# Reading an antibody interface with a Kiloniella STAS domain-containing protein

The target, a STAS domain-containing protein from Kiloniella: MAGEFTFTDHPIFRDMIDEAVKTGARSIQLDLQEVEYIDSAGLGMFLVANERSGEEGWKFSISNPREKVQKMFTLAKLETIVPIITD

The starting antibody Fv: VH: QVQLQQSGPRLVRPSQTLSLTCAISGDSVTRSFIAWSWIRQSPSRGLEWLGRTYYNKRWSNDYAVSVKSRITVNPDTSRNQFTLQLNSVTPEDTALYYCARYLLLALAFDIWGQGTLVTVSS VL: QSALTQPASVSGSPGQSITISCTGTSSDDDEDFAISWYQQHPDKAPKVLLYENSKRASGVSSRFSGSKSGNTASLTISGLQAEDQADYHCSSITDSQHNVFGGGTKLTVL

Predicted starting complex, target first:
């Protein structure tokens, strides 16, 4: 994903998750290396995906958030619920 | 329909502990991604954030540097409320105290209590 | 740790538009944290108007709008009405997860 992640990205995000699950993925890692901004709706989408992963038996994680996006995660306490992976 | 109702004494003597309670209706003190906060207001300092407590799998607190050595914010899950304790008060702690709900995802205080004016005086 | 600077007062006549600024210090300007705005009538608790710089809280009139450029956020009230006379506060959160408020702006409707 690149640029800004907002409510209008919801269908794209959901379709990506649906396709990965359809192919039997047991772990989905969302790489945010190219994402510059996330708003409250974007954070909410990540929480929904994480809840869904628990219900359906696969793992959800986020990787490589840029500095500004990582600060948003820290301020919202997203990392207490959703795993954040850095290389 | 979420409401925050404050209670506590309005007069406190210097060196004593100021204690206030904020009762929550229409929401739960344990709801994730909510920070239950205390803010005070005075003519000299305006609105001043004091601290918060929040529950995301475990309880955590954040406190303003200016009061960190004297403040405690505690949840009470059985009564669905949270409290402020400010130790060793001085007249400079005289202020209008608010509790407020802070939405961690939106980074905003969307619901405020009615306010409690606390006077610190002999 | 960041201070937010607001003008102490602004005024306008009914029907006009006014803008209130909220400027951060250099210690947090590269973070571009979201600003929220609050209206406070006398003897009342603050009420949230805007969050995330420009999003209106539920029930807030479209006469209230917001923007942010660099480390300066703006609240604009169009079609000024007598009931808009109040104090207005901006707020942000710092890197150390402390909330800060601006000094407040008293709006007078003439």
């Amino acid at each position: 994903m690149a640029g800004e992640f907002t409510f209008t990205d919801h269908p794209i995000f959901r379709d990506m998750i649906d396709e990965a699950v359809k192919t039997g993925a047991r772990s989905i890692q969302l790489d945010l290396q190219e994402v510059e901004y996330i708003d409250s709706a974007g954070l909410g989408m990540f929480l929904v995906a994480n809840e869904r992963s628990g219900e359906e038996g696969w793992k959800f994680s986020i990787s490589n958030p840029r500095e500004k996006v990582q600060k948003m995660f820290t301020l919202a306490k997203l990392e207490t619920i959703v795993p954040i992976i850095t290389d | 329909q979420v409401q925050l109702q404050q209670s506590g004494p309005r007069l406190v003597r210097p060196s004593q502990t100021l204690s206030l309670t904020c009762a929550i209706s229409g929401d739960s003190v344990t709801r994730s991604f909510i920070a239950w906060s205390w803010i005070r207001q005075s003519p000299s300092r305006g609105l001043e954030w004091l601290g918060r407590t929040y529950y995301n799998k475990r309880w955590s607190n954040d406190y303003a540097v200016s009061v960190k050595s004297r403040i405690t914010v505690n949840p009470d899950t059985s009564r669905n409320q949270f409290t402020l304790q400010l130790n060793s008060v001085t007249p400079e702690d005289t202020a209008l105290y608010y509790c407020a709900r802070y939405l961690l995802l939106a980074l905003a205080f969307d619901i405020w209590g009615q306010g409690t004016l606390v006077t610190v005086s002999s | 740790q960041s201070a937010l600077t607001q003008p102490a007062s602004v005024s306008g006549s009914p029907g006009q538009s006014i803008t209130i600024s909220c400027t951060g210090t250099s210690s947090d300007d590269d973070e571009d944290f979201a600003i929220s705005w609050y209206q406070q009538h006398p003897d009342k608790a603050p009420k949230v108007l805007l969050y995330e710089n420009s999003k209106r809280a539920s029930g807030v009139s479209s006469r209230f709008s917001g923007s942010k450029s660099g480390n300066t956020a703006s609240l604009t009230i169009s079609g000024l009405q007598a009931e808009d006379q109040a104090d207005y506060h901006c707020s942000s959160i710092t890197d150390s997860q402390h909330n800060v408020f601006g000094g407040g702006t008293k709006l007078t409707v003439l």

The site is mostly helical, with hydrophobic target residues such as Leu43, Leu47, Leu75 and Ile81 alongside charged Asp39, Lys68, Lys71 and Lys77. Antibody residues are marked heavy or light and numbered sequentially along each chain.

All structures and binding effects here are computed, not measured. The starting design is the current lead until a mutant replaces it.

## Mutant 1

Heavy Asn56 in CDR-H2 hydrogen-bonds to target Thr80. What does heavy Asn56→Tyr do?

Prediction: It scores far below the current lead, and no reliable pose emerges. A bulky, rigid ring may fit poorly here.

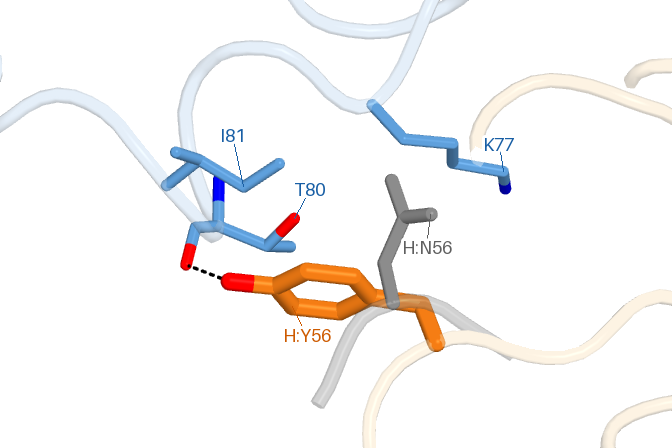
Heavy Asn56→Tyr, old side chain gray and new orange, with target Lys77, Thr80 and Ile81 in blue. In every panel, a dashed line is a polar contact in that particular model; some don't hold up in repeat predictions, and the text doesn't count them.

## Mutant 2

Heavy Leu104 (CDR-H3) touches target Ala76 and Lys77, light Phe33 (CDR-L1) touches target Lys71 and Leu75, and light Glu52 (CDR-L2) hydrogen-bonds to target Ser40 near Asp39. How do heavy Leu104→Val, light Phe33→Trp and light Glu52→Asn fare together?

Prediction: They are expected to reduce affinity greatly. The binding geometry is uncertain, and this mutant alone cannot apportion the blame.

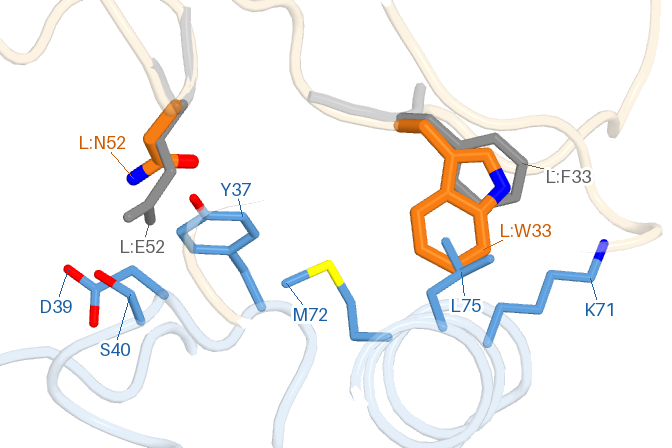
Light Glu52→Asn and Phe33→Trp, overlaid on the earlier pose, with target Asp39, Ser40, Lys71 and Leu75.

## Mutant 3

Heavy Lys57 in CDR-H2 rests against target Ile81. What follows from heavy Lys57→Tyr?

Prediction: The mutant is less likely to bind, by the model, and cannot be placed with confidence. Lysine's flexible chain may settle beside target Ile81 more easily than a ring.

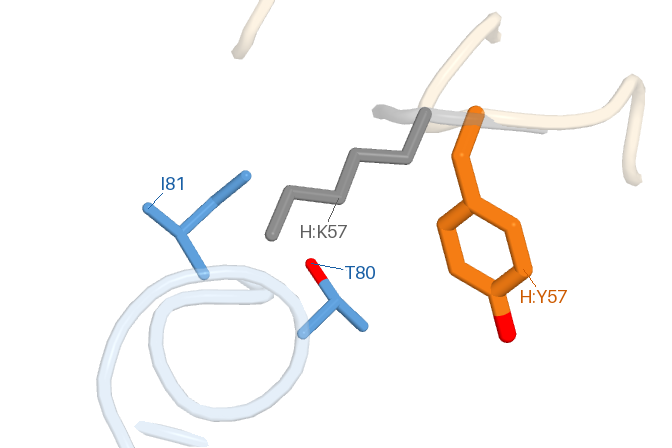
Heavy Lys57→Tyr with target Thr80 and Ile81.

## Mutant 4

Heavy Phe33 (CDR-H1) contacts target Leu47, Leu78 and Ile81, heavy Tyr54 (CDR-H2) hydrogen-bonds to target Lys77, and light Asp95 (CDR-L3) forms a salt bridge with target Lys71. What about combining heavy Phe33→Met, heavy Tyr54→Gln and light Asp95→Trp?

Prediction: The combination comes out far behind, without a dependable pose. Disrupted packing, hydrogen bonding or charge pairing could each contribute.

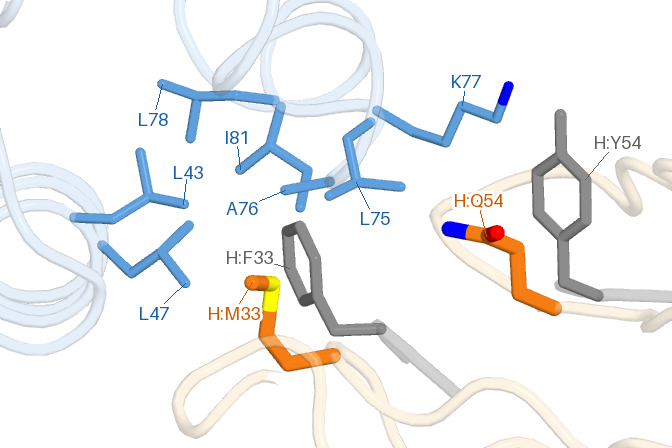
Heavy Phe33→Met and Tyr54→Gln with target Leu47, Lys77, Leu78 and Ile81.

## Mutant 5

Light Glu31 in CDR-L1 makes no lasting target contact. How does light Glu31→Gly compare?

Prediction: It scores about level with the current lead and is not kept. Glycine makes no stable contact either. Neighbouring light Asp32 loses its salt bridge to target Lys68, suggesting that this pairing matters little.

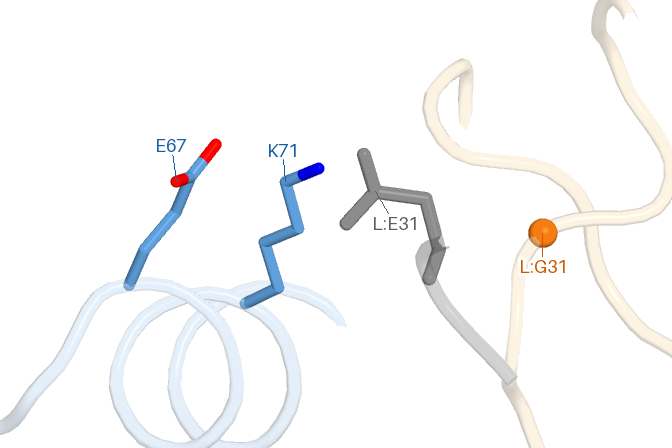
Light Glu31→Gly with target Glu67 and Lys71.

## Mutant 6

Heavy Leu104 lies against target Ala76 and Lys77. What does heavy Leu104→Val do alone?

Prediction: A large drop in affinity is expected, and the pose is unresolved. Valine is shorter and branches nearer the backbone, so it probably cannot reproduce leucine's fit. This substitution could suffice to explain mutant 2.

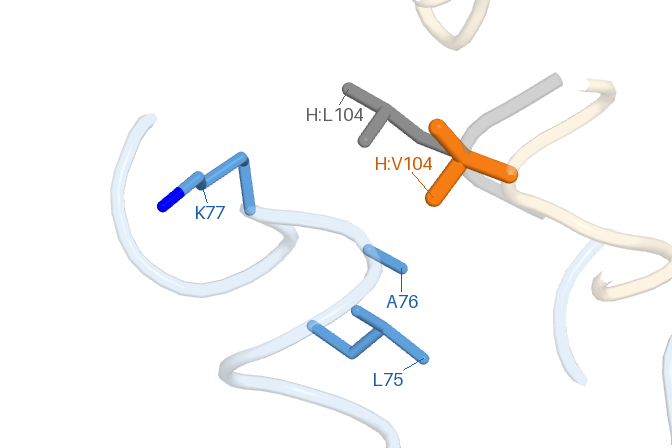
Heavy Leu104→Val with target Leu75, Ala76 and Lys77.

## Mutant 7

Heavy Leu105 in CDR-H3 nestles against target Leu43 and Leu47. How does heavy Leu105→Tyr fare?

Prediction: It scores below the current lead, with no trustworthy placement. This leucine patch may not accommodate a larger ring bearing a polar hydroxyl.

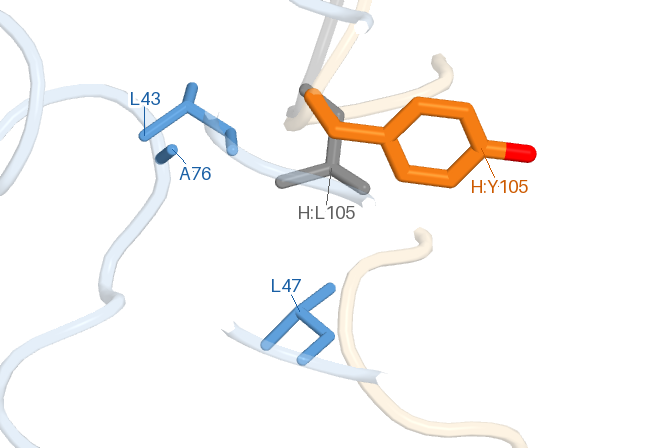
Heavy Leu105→Tyr with target Leu43, Leu47 and Ala76.

## Mutant 8

The ring of light Phe33 meets target Lys71 and Leu75. What happens with light Phe33→Ser?

Prediction: Expected affinity hardly changes, and the current lead stays. Serine gives up those contacts, while light Gln97 now touches target Leu75. The ring appears dispensable.

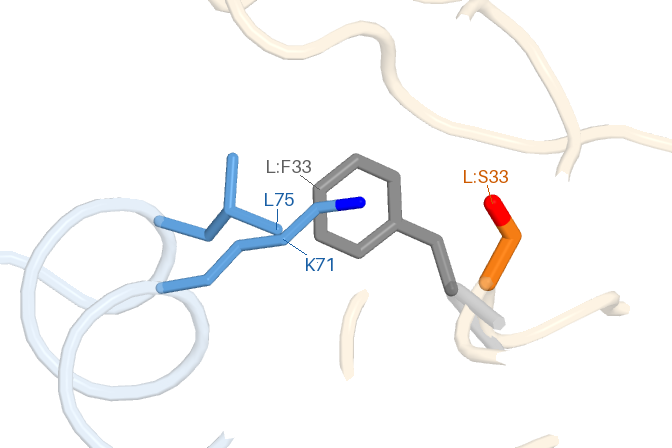
Light Phe33→Ser with target Lys71 and Leu75.

## Mutant 9

Light Ala34 in CDR-L1 has no consistent target contact. What is the effect of light Ala34→Ile?

Prediction: The mutant scores above the current lead and replaces it. Isoleucine reaches target Met72, probably burying more hydrophobic surface. Heavy Asn56, light Asp32 and light Gln97 also gain packing against target Ile81, Lys71 and Leu75, respectively, although light Asp32 loses its bridge to target Lys68.

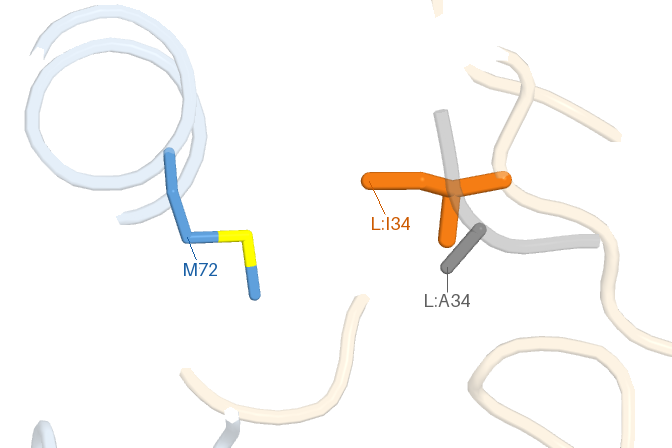
Light Ala34→Ile with target Met72.

## Mutant 10

Heavy Asn56 now touches target Ile81 besides hydrogen-bonding to Thr80. Where does heavy Asn56→Gln rank?

Prediction: It comes out roughly even and is not carried forward. Glutamine contacts and hydrogen-bonds to target Thr80 and Lys77, the latter through its backbone. Heavy Lys57 gains a hydrogen bond to the target Thr80 backbone, while light Gln97 leaves target Leu75. The added bonds may merely repay the cost of displacing water.

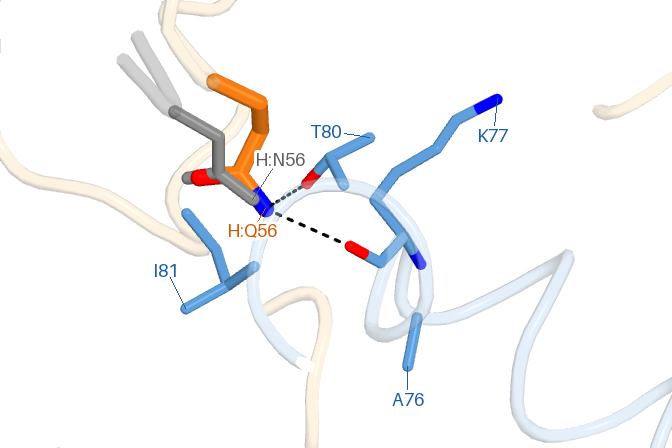
Heavy Asn56→Gln with target Lys77, Thr80 and Ile81.

## Mutant 11

Heavy Phe33 sits against target Leu47, Leu78 and Ile81. What does heavy Phe33→Arg bring?

Prediction: Binding is less likely, by the model. Of those contacts, arginine keeps only Leu47, and light Asp32 shifts its salt bridge from target Lys71 to Lys68. A charged group probably suits this hydrophobic cluster poorly.

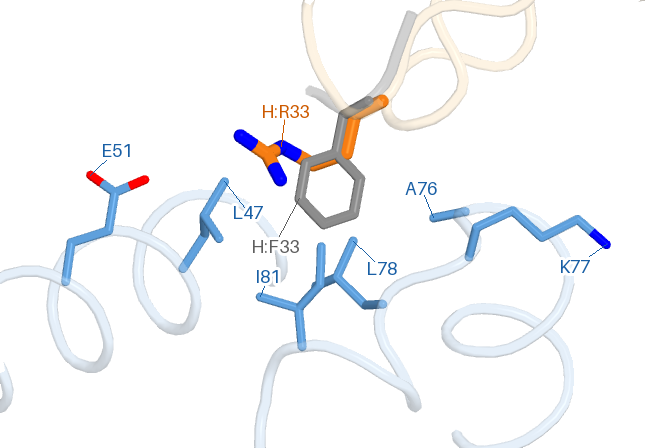
Heavy Phe33→Arg with target Leu47, Glu51, Leu78 and Ile81.

## Mutant 12

Heavy Asn56 still hydrogen-bonds to target Thr80 and touches Ile81. How does heavy Asn56→Leu compare?

Prediction: It comes out ahead and joins light Ile34 in the current lead. Leucine trades the hydrogen bond for packing against target Lys77, Thr80 and Ile81. Heavy Lys57 and light Gln97 change contacts just as in mutant 10, so the advantage likely comes from leucine's nonpolar fit, without tyrosine's bulk.

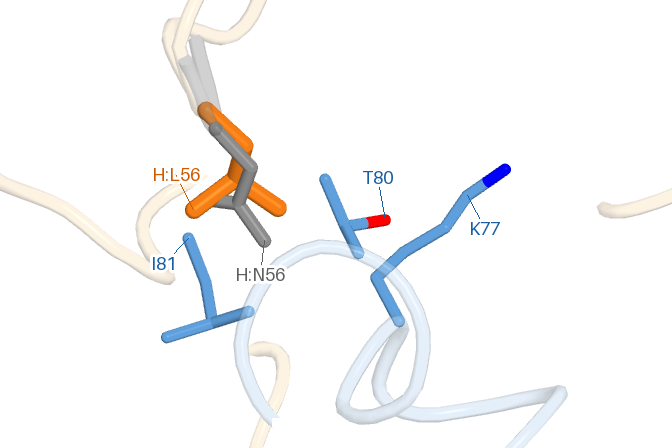
Heavy Asn56→Leu with target Lys77, Thr80 and Ile81.

## Mutant 13

Heavy Ala35 in CDR-H1 lacks a stable target contact. What follows from heavy Ala35→Gly?

Prediction: The mutant is about as likely to bind, by the model, and is set aside. Glycine also stays uninvolved. Heavy Asp62 and light Gln97 gain polar contacts with target Lys77, while heavy Leu104 loses target Ala76, changes that may cancel.

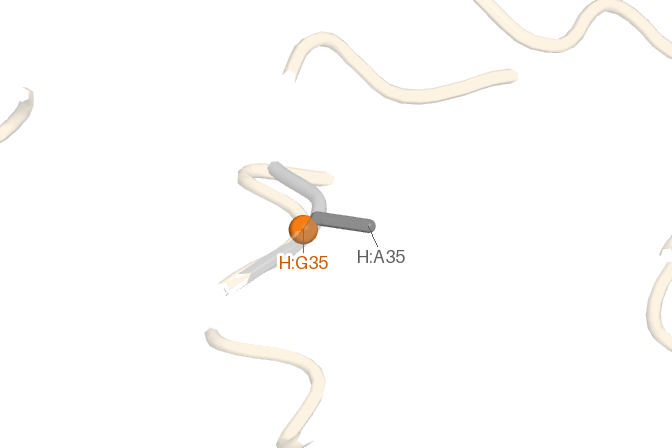
Heavy Ala35→Gly, with no target residue near enough to draw.

## Mutant 14

Light Thr94 in CDR-L3 only grazes target Leu75. What does light Thr94→Tyr do?

Prediction: It scores about the same as the current lead, which stands. Tyrosine finds no lasting partner. Light Ser96 gains contacts with target Thr74 and Lys77, perhaps offsetting lost hydrogen bonds from heavy Tyr54 and light Gln97 and the lost light Asp95 salt bridge.

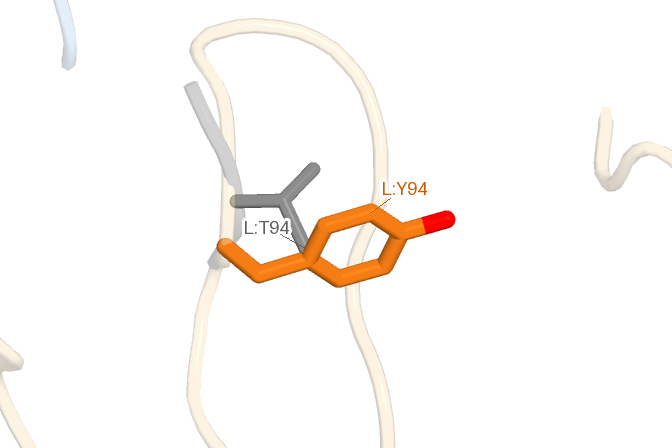
Light Thr94→Tyr, with no target residue within drawing range.

## Mutant 15

Heavy Ala108 (CDR-H3) and light His98 (CDR-L3) make no persistent target contact, and light Phe33 now just brushes target Lys71. How do heavy Ala108→His, light Phe33→Ala and light His98→Glu fare together?

Prediction: They are expected to enhance affinity, and all are kept. None of the new residues steadily engages the target. Target Lys77 gains a salt bridge from heavy framework Asp62 and a hydrogen bond from light Gln97 in place of its packing. Light Gln97 also releases target Thr74, and heavy Leu56 leaves target Thr80. These contacts do not clearly explain the gain, and no single substitution can be credited.

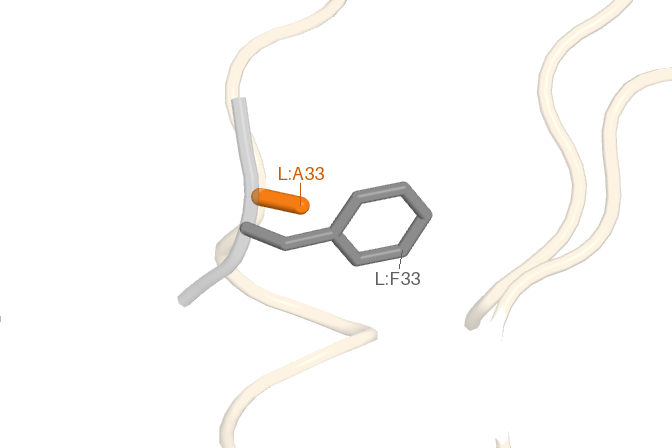
Light Phe33→Ala, with no target residue close enough to show.

## The overall best design

Mutant 15 scores far above the start, with moderate confidence in its predicted interface. It carries heavy Asn56→Leu and Ala108→His, plus light Phe33→Ala, Ala34→Ile and His98→Glu.

Its sequence: VH: QVQLQQSGPRLVRPSQTLSLTCAISGDSVTRSFIAWSWIRQSPSRGLEWLGRTYYLKRWSNDYAVSVKSRITVNPDTSRNQFTLQLNSVTPEDTALYYCARYLLLALHFDIWGQGTLVTVSS VL: QSALTQPASVSGSPGQSITISCTGTSSDDDEDAIISWYQQHPDKAPKVLLYENSKRASGVSSRFSGSKSGNTASLTISGLQAEDQADYHCSSITDSQENVFGGGTKLTVL

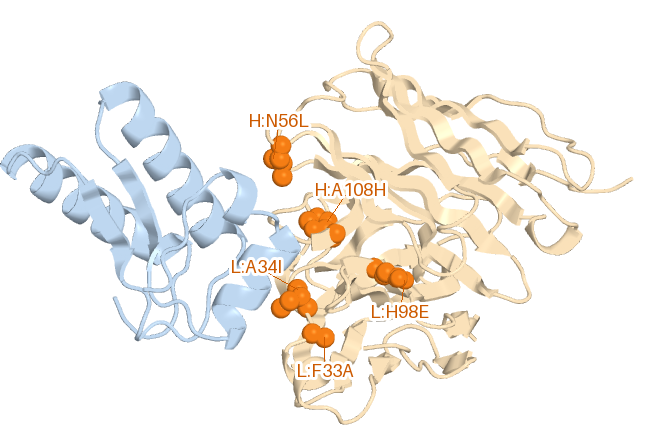
The final complex, target pale blue and antibody pale orange, with side chains that differ from the start as orange spheres.

## What this target wants

The predictions favor well-fitted hydrophobic side chains: heavy Phe33 against target Leu47, Leu78 and Ile81, heavy Leu104 against target Ala76 and Lys77, and heavy Leu105 against target Leu43 and Leu47. They also prefer leucine at heavy 56 and isoleucine at light 34, although the latter's contact with target Met72 is not evident in the final complex.

Around this core, the favored design meets target Lys77 with heavy Tyr54, heavy Asp62 and light Gln97, and target Lys71 with light Asp29, Asp32 and Asp95. None of these polar partners is tested alone.

The predictions disfavor tyrosine at heavy 56, 57 or 105, arginine at heavy 33, and shortening heavy Leu104 to valine.